# Mutating a helical minibinder against Bacillus cereus group alkaline phosphatase

The surface covered by the binder was mostly helical: a nonpolar patch of methionine, leucine and isoleucine, bordered by arginines, a histidine and an asparagine. It belonged to alkaline phosphatase from the Bacillus cereus group, of which this sequence may be one domain.

Target: MTKQTERMLNRCKSIYLFIRNKGDVTTKELQEEYNVCQRTIQRDLRILQHNGLVFYDNCGNWKITDRKVKVA

Starting binder, 93 residues: MSEIEELAKKYLSEEDYKELMEFVKEFAEEEGGEVNYLEYLILFFALFAYDIAENKKKKELFEKLKKYVKSKAGSSEMKEAKEIAKIFYDLVN

The two are predicted to dock like this:
């Protein structure tokens, strides 16, 4: 079980950096990039969204917020 | 585990408590089991990492959960949990 939480947090960090680098992404693009089902990717996105790191726009894209982060 | 859930209910708003419980349930269903006390601590941290620094009630809950897990797990399991949480901690802090 702790391996699963480690894997989840690593993937959340990777997703954030991927969105920041690419600009705008859809949930489908994230599912394809990470080879996980929609439920899993939405779970990860909920973590990022609740922490104010990403938001879902009116056009179906995930975007990073203006919140400053400490990683390059 | 009921002790951890009672603490969460006491310290969190109804909305935040519901969100945490739904998140924990989804994690357990997808990962094929029940969440243990160490994983509960990590999941709580993941969902509320930013808020813990800014919200007194969530900070108090986090400290109480850490004490509870430490009383059950011991120092080496707590070190593992801290290392796992650090993956995300640097992103939000």
């Amino acid at each position: 079980m702790t391996k699963q939480t480690e894997r989840m947090l690593n993937r959340c960090k990777s997703i954030y950096l991927f969105i920041r680098n690419k600009g705008d992404v859809t949930t489908k693009e994230l599912q394809e990039e990470y080879n996980v089902c929609q439920r899993t990717i939405q779970r990860d996105l909920r973590i990022l969204q609740h922490n104010g790191l990403v938001f879902y726009d009116n056009c179906g894209n995930w975007k990073i917020t203006d919140r400053k982060v400490k990683v390059a | 585990m009921s002790e951890i859930e009672e603490l969460a209910k006491k310290y969190l708003s109804e909305e935040d408590y519901k969100e945490l419980m739904e998140f924990v349930k989804e994690f357990a269903e997808e990962e094929g089991g029940e969440v243990n006390y160490l994983e509960y601590l990590i999941l709580f941290f993941a969902l509320f990492a930013y808020d813990i620094a800014e919200n007194k009630k969530k900070k108090e809950l986090f400290e109480k959960l850490k004490k509870y897990v430490k009383s059950k797990a011991g120092s080496s399991e707590m070190k593992e949990a801290k290392e796992i949480a650090k993956i995300f901690y640097d992103l939000v802090n």

All structures and binding effects described here were computed, and none was measured.

Binder helix 2 offered glutamates to the target's Arg39, Arg43 and Arg46. Helix 3 ran from the target's N-terminus to its His50 and Asn51, and helix 5 set Phe88 and Leu91 against nonpolar target residues. Each trial mutated the incumbent, the best design so far.

## Trial 1: E34M+A46F

E34M+A46F was far inferior to the starting design by the score. Binder Glu34 had only grazed target Met1, while Ala46 lay against target Ile47 and hydrogen-bonded through its backbone to Asn51. The variant could not be placed reliably. A phenyl ring may have been too large for the alanine's space, though neither mutation was tested alone.

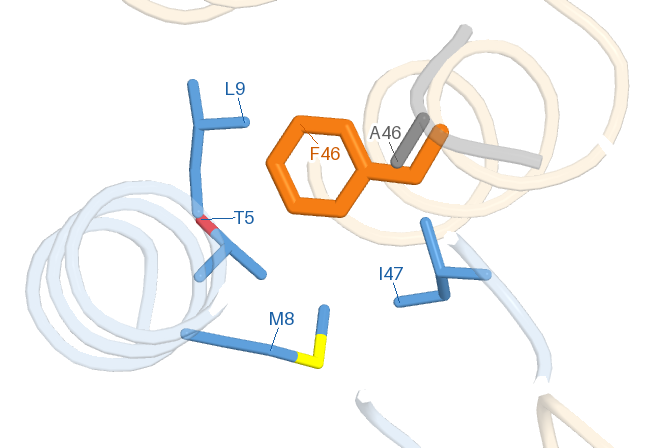
A46F among target Thr5, Met8, Leu9 and Ile47, with the old side chain gray, the new one orange and target residues blue. Dashes in these pictures mark polar contacts in a single prediction; only those that persist from model to model count as bonds in the text.

## Trial 2: E29Y+N36F

By the score, E29Y+N36F was also far inferior. Binder Glu29 had formed a salt bridge with target Arg39, and loop residue Asn36 had brushed target Met1. Tyrosine could not supply that charge, but with no dependable model of the complex, the cause stayed uncertain.

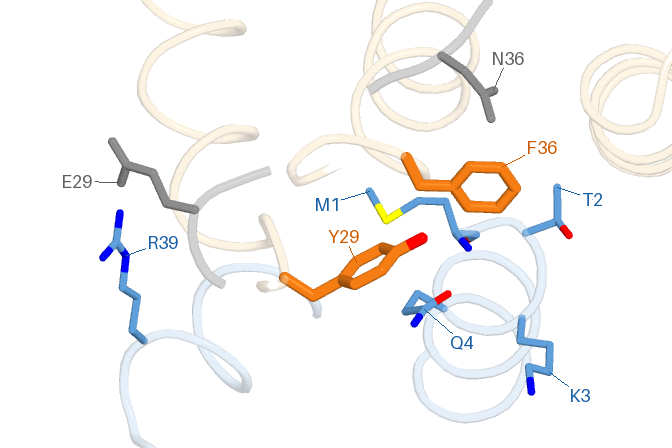
E29Y+N36F overlaid on the earlier pose, with target Met1, Gln4 and Arg39.

## Trial 3: E31V+A49Y

E31V+A49Y proved far inferior by the score. Binder Glu31 had touched target Met1 and Gln4 and paired with Arg43, while the backbone of binder Ala49 bonded to target Asn51. No trustworthy binding geometry emerged, leaving lost charge and added bulk as possible explanations.

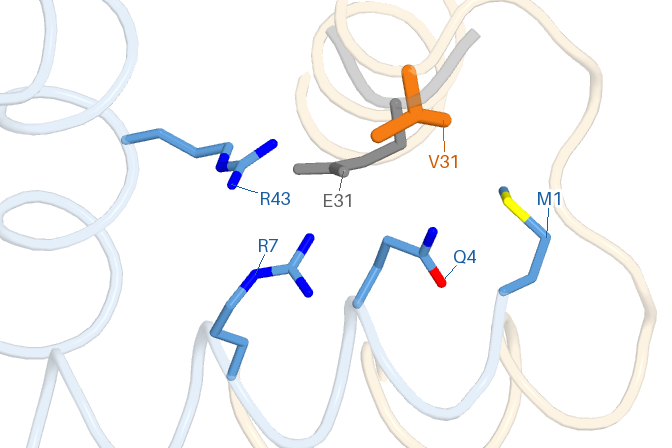
E31V overlaid on the earlier pose, near target Met1, Gln4, Arg7 and Arg43.

## Trial 4: E31Y+E80T

The score rated E31Y+E80T far inferior. Binder Tyr31 still touched target Gln4 but lacked the salt bridge to Arg43, and neighboring binder Glu30 lost target Arg39. In helix 5, Thr80 exchanged a hydrogen bond to target Thr2 for contact with Met1. Weaker charge pairing plausibly contributed.

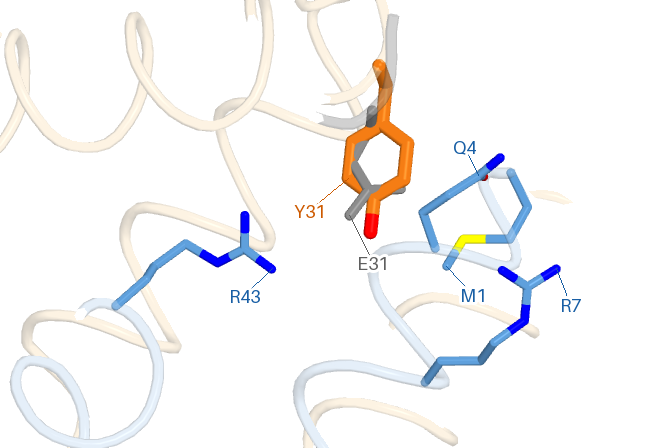
E31Y beside target Met1, Gln4, Arg7 and Arg43.

## Trial 5: E31V+A49S

E31V+A49S was inferior by the score, so the starting design remained the incumbent. Binder Val31 kept target Gln4 but lost Met1 and Arg43, while Ser49 preserved the backbone bond to target Asn51. This variant differed from trial 3 only at position 49, and its milder setback suggested that serine fitted there more easily than tyrosine.

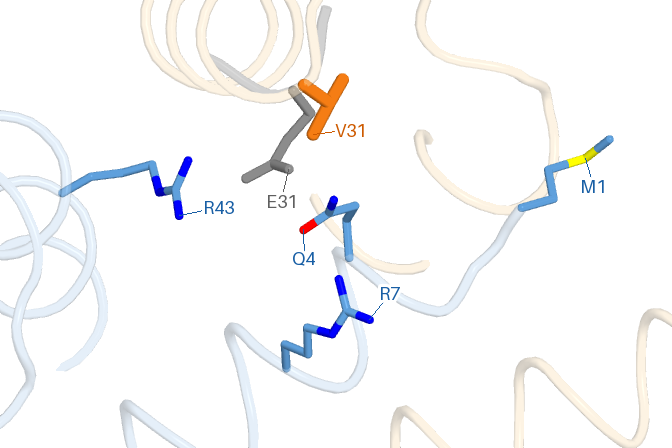
E31V with target Met1, Gln4, Arg7 and Arg43.

## Trial 6: F23I+Y50R

F23I+Y50R was superior by the score and became the incumbent. Binder Ile23 kept target Arg43 and Ile47, giving up Met8 for Arg46. Binder Arg50 retained the tyrosine's contacts with target Asn51 and Arg67 and added a hydrogen bond to the backbone of target His50. Binder Asp51 also bonded to that histidine. These bonds may have outweighed repulsion from target Arg67, although the two mutations' shares could not be separated.

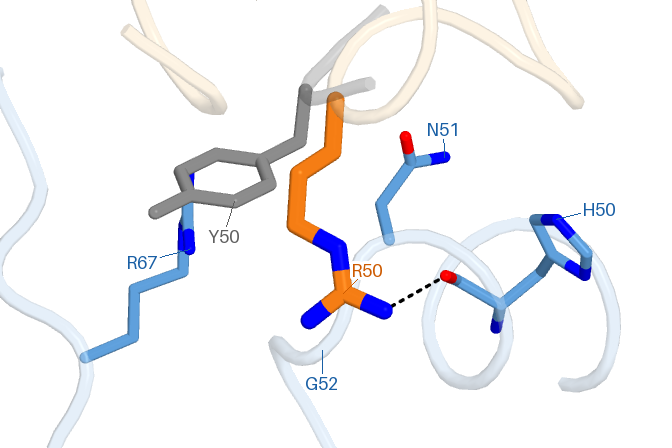
Y50R beside target His50, Asn51, Gly52 and Arg67.

## Trial 7: E30D+L47Y

Adding E30D+L47Y gave a design superior by the score, and both mutations were carried forward. Binder Glu30 had touched target Thr40 and paired with Arg43, whereas the shorter Asp30 paired with both Arg39 and Arg43. Binder Leu47 had simply rested on target His50. Tyr47 also hydrogen-bonded to it, reached target Ile47 and made a backbone bond to Asn51, although binder Glu19 lost its bond to the histidine.

Tyrosine's ring and hydroxyl may have suited this boundary between nonpolar and polar surface, but either mutation could have supplied the gain.

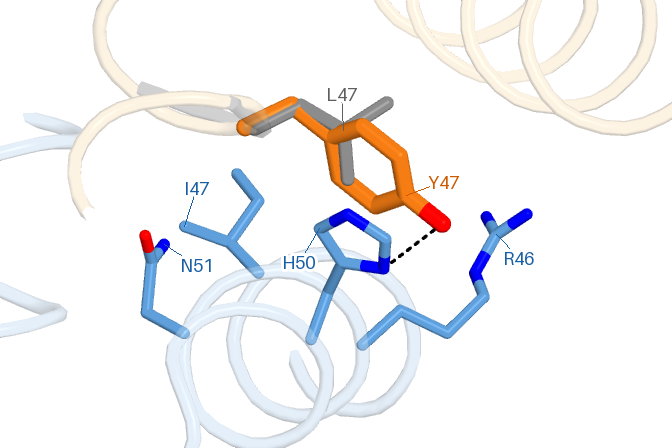
L47Y among target Arg46, Ile47, His50 and Asn51.

## Trial 8: E26S+L91F

E26S+L91F came out about level by the score and was not kept. Binder Ser26 replaced salt bridges to target Arg43 and Arg46 with hydrogen bonds to Arg43. Binder Phe91 covered target Lys13, Tyr16, Leu53 and Val69, as leucine had, and added a backbone bond to Lys70, while nearby Ile87 and Phe88 of the binder lost some packing. Gains and losses may have cancelled.

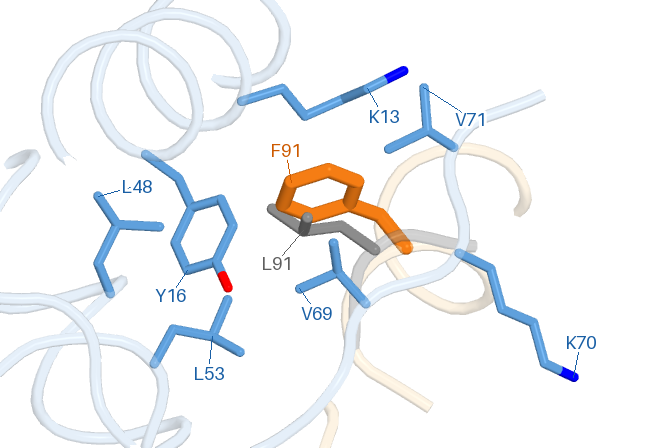
L91F among target Lys13, Tyr16, Leu53, Val69 and Lys70.

## Trial 9: F48Y+L91Q

With F48Y+L91Q, the design was far inferior by the score. Binder Tyr48 leaned on target His50, which phenylalanine had only skimmed. Binder Gln91 kept target Lys13 but lost Tyr16, Leu53 and Val69. A polar amide probably matched that nonpolar patch poorly, though F48Y may also have been costly.

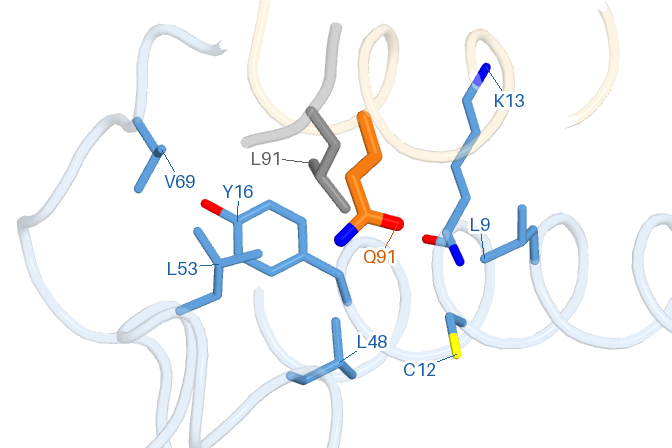
L91Q with target Lys13, Tyr16, Leu53 and Val69.

## Trial 10: E39D+F48Y

E39D+F48Y was likewise far inferior by the score. Binder Asp39 kept target Met1, Thr2 and Thr5 and bonded to the Thr2 backbone, while Tyr48 again met target His50. These local contacts did not explain the decline. Elsewhere, binder Glu26 and Tyr47 lost backbone bonds to target Arg39 and Asn51, respectively.

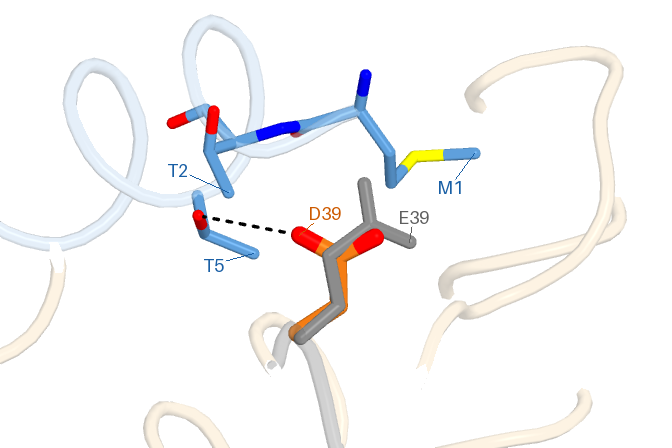
E39D beside target Met1, Thr2 and Thr5.

## Trial 11: E39Q+V92I

The score was essentially unchanged by E39Q+V92I, and the incumbent stayed. Binder Gln39 kept target Thr5 and bonded to the Met1 backbone, hinting that a negative charge was dispensable here. Binder Ile92 added target Leu53 to valine's contacts with Asn51 and Arg67, without net benefit to the pair.

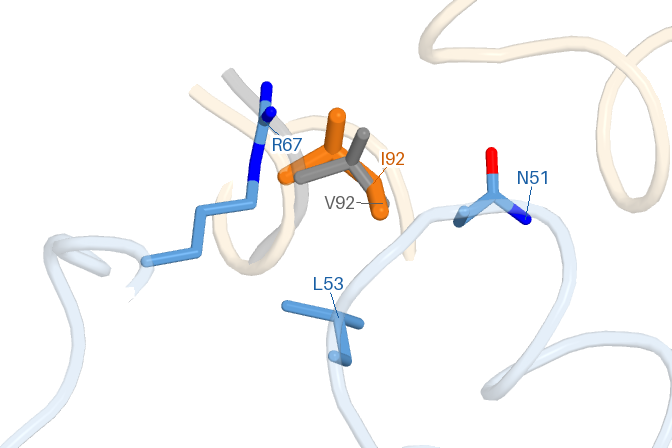
V92I near target Asn51, Leu53 and Arg67.

## Trial 12: E26D+I87D

E26D+I87D roughly tied with the incumbent by the score and was not retained. Binder Asp26 formed salt bridges with target Arg39 and Arg43 instead of Arg43 and Arg46. Binder Asp87 gave up isoleucine's packing against target Leu9 and Asn10 and scarcely reached Lys13. That packing was either minor or compensated for.

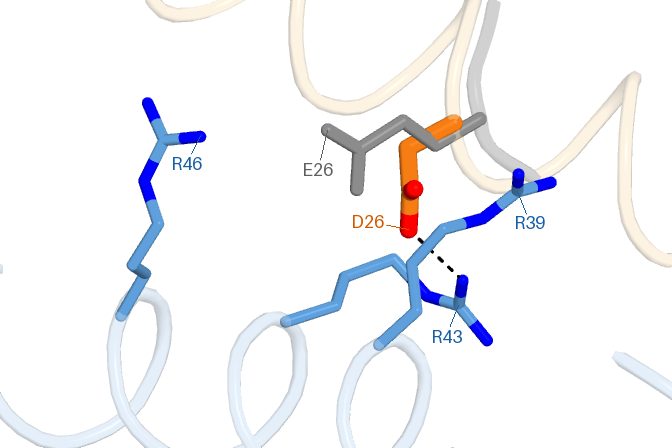
E26D facing target Arg39, Arg43 and Arg46.

## Trial 13: E39K+D51H

By the score, E39K+D51H was far inferior. Binder Lys39 held target Thr5 but lost Met1 and Thr2, while His51 lay against target His50 and bonded to its backbone. Binder Glu26 also lost its salt bridge to target Arg43. Removing two acids and adding a lysine may have been unfavorable against so basic a surface.

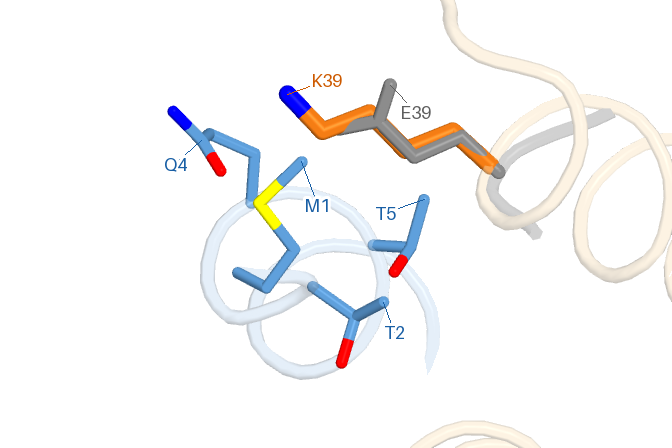
E39K beside target Met1, Thr2, Gln4 and Thr5.

## Trial 14: E29F+I84V

E29F+I84V was comparable by the score, leaving the incumbent in place. Binder Phe29 packed against target Arg39 in place of a salt bridge, and Val84 kept target Glu6 while trading Thr2 for Thr5. An aromatic residue thus seemed tolerable at binder position 29, which cautioned against blaming trial 2 on the lost charge alone.

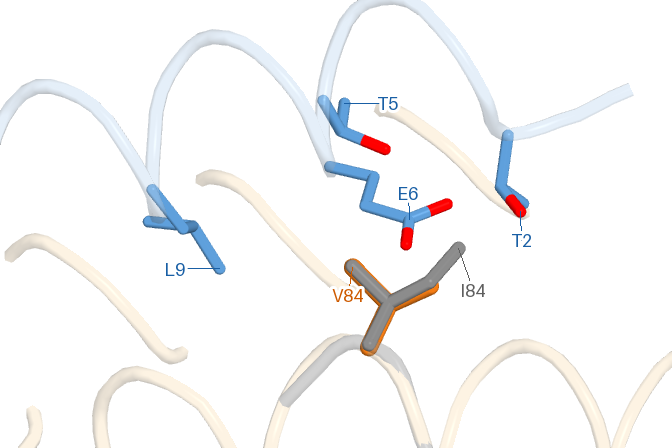
I84V among target Thr2, Thr5, Glu6 and Leu9.

## Trial 15: F48Y+R50Y

F48Y+R50Y turned out far inferior by the score. Restoring binder Tyr50 removed the bond to the target's His50 backbone, along with the like-charge approach to Arg67. Binder Tyr48 again contacted target His50, and binder Glu26 lost its pairing with target Arg43. F48Y had now fared badly with three different partners, implicating the added hydroxyl without isolating it.

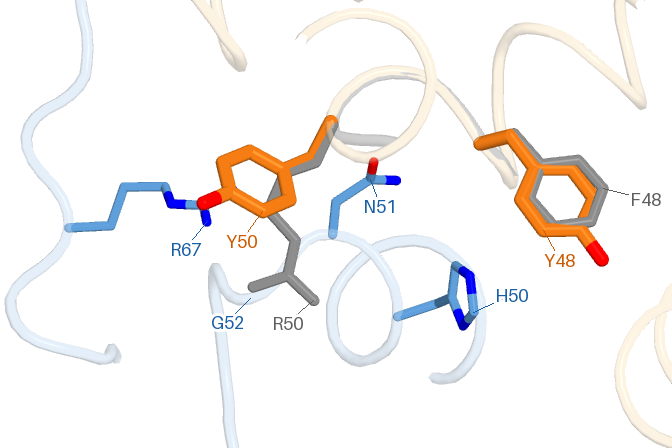
F48Y+R50Y beside target His50, Asn51, Gly52 and Arg67.

## Trial 16: E31S+E39D

The score rated E31S+E39D inferior. In the incumbent, binder Glu31 only packed against target Gln4; Ser31 hydrogen-bonded to it and touched Met1. Binder Asp39 swapped packing on target Thr2 for a bond to its backbone, and binder Glu22 lost its salt bridge to target Arg46. Glu31 had no salt bridge to lose here, so any value in its charge was presumably longer-range.

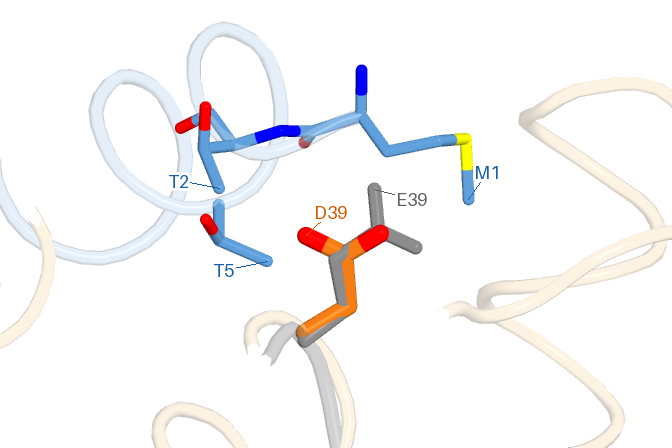
E39D with target Met1, Thr2 and Thr5.

## The design carrying F23I+E30D+L47Y+Y50R

The best design overall came from trial 7. It was superior to the start by the score, and its interface was predicted with confidence.

Final binder: MSEIEELAKKYLSEEDYKELMEIVKEFAEDEGGEVNYLEYLILFFAYFARDIAENKKKKELFEKLKKYVKSKAGSSEMKEAKEIAKIFYDLVN

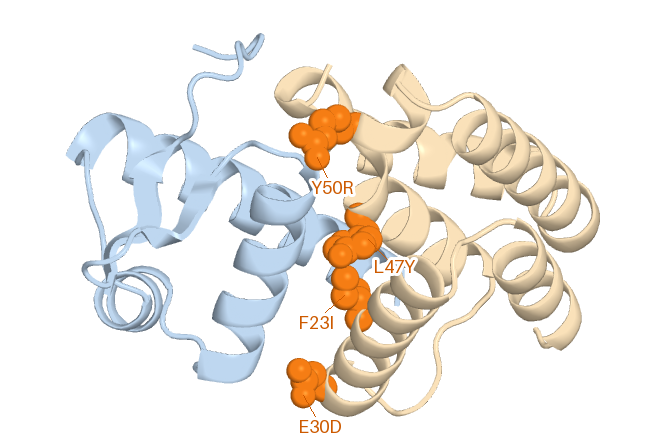
The whole final complex, with the target pale blue, the binder pale orange and the side chains of F23I+E30D+L47Y+Y50R as orange spheres.

## What this target wanted from a binder

The predictions favored an acidic helix 2 facing target Arg39, Arg43 and Arg46, with binder Glu22, Glu26, Glu29 and Asp30 supplying salt bridges and Ile23 packing alongside. Positions 26 and 29 tolerated some substitutions. Around target His50 and Asn51, they favored side chains that could both pack and hydrogen-bond, namely binder Tyr47 and Arg50, with small residues at 46 and 49. Nonpolar coverage came from binder Phe27, Leu43, Phe88 and a large hydrophobic residue at 91, while glutamate or glutamine at 39 suited the target's N-terminus.

The predictions disfavored binder variants that replaced Glu31 or carried aromatic bulk at 46 or 49, tyrosine at 48, glutamine at 91, or aspartate or lysine at 39. Because all mutations came in pairs, each of these preferences remained an inference.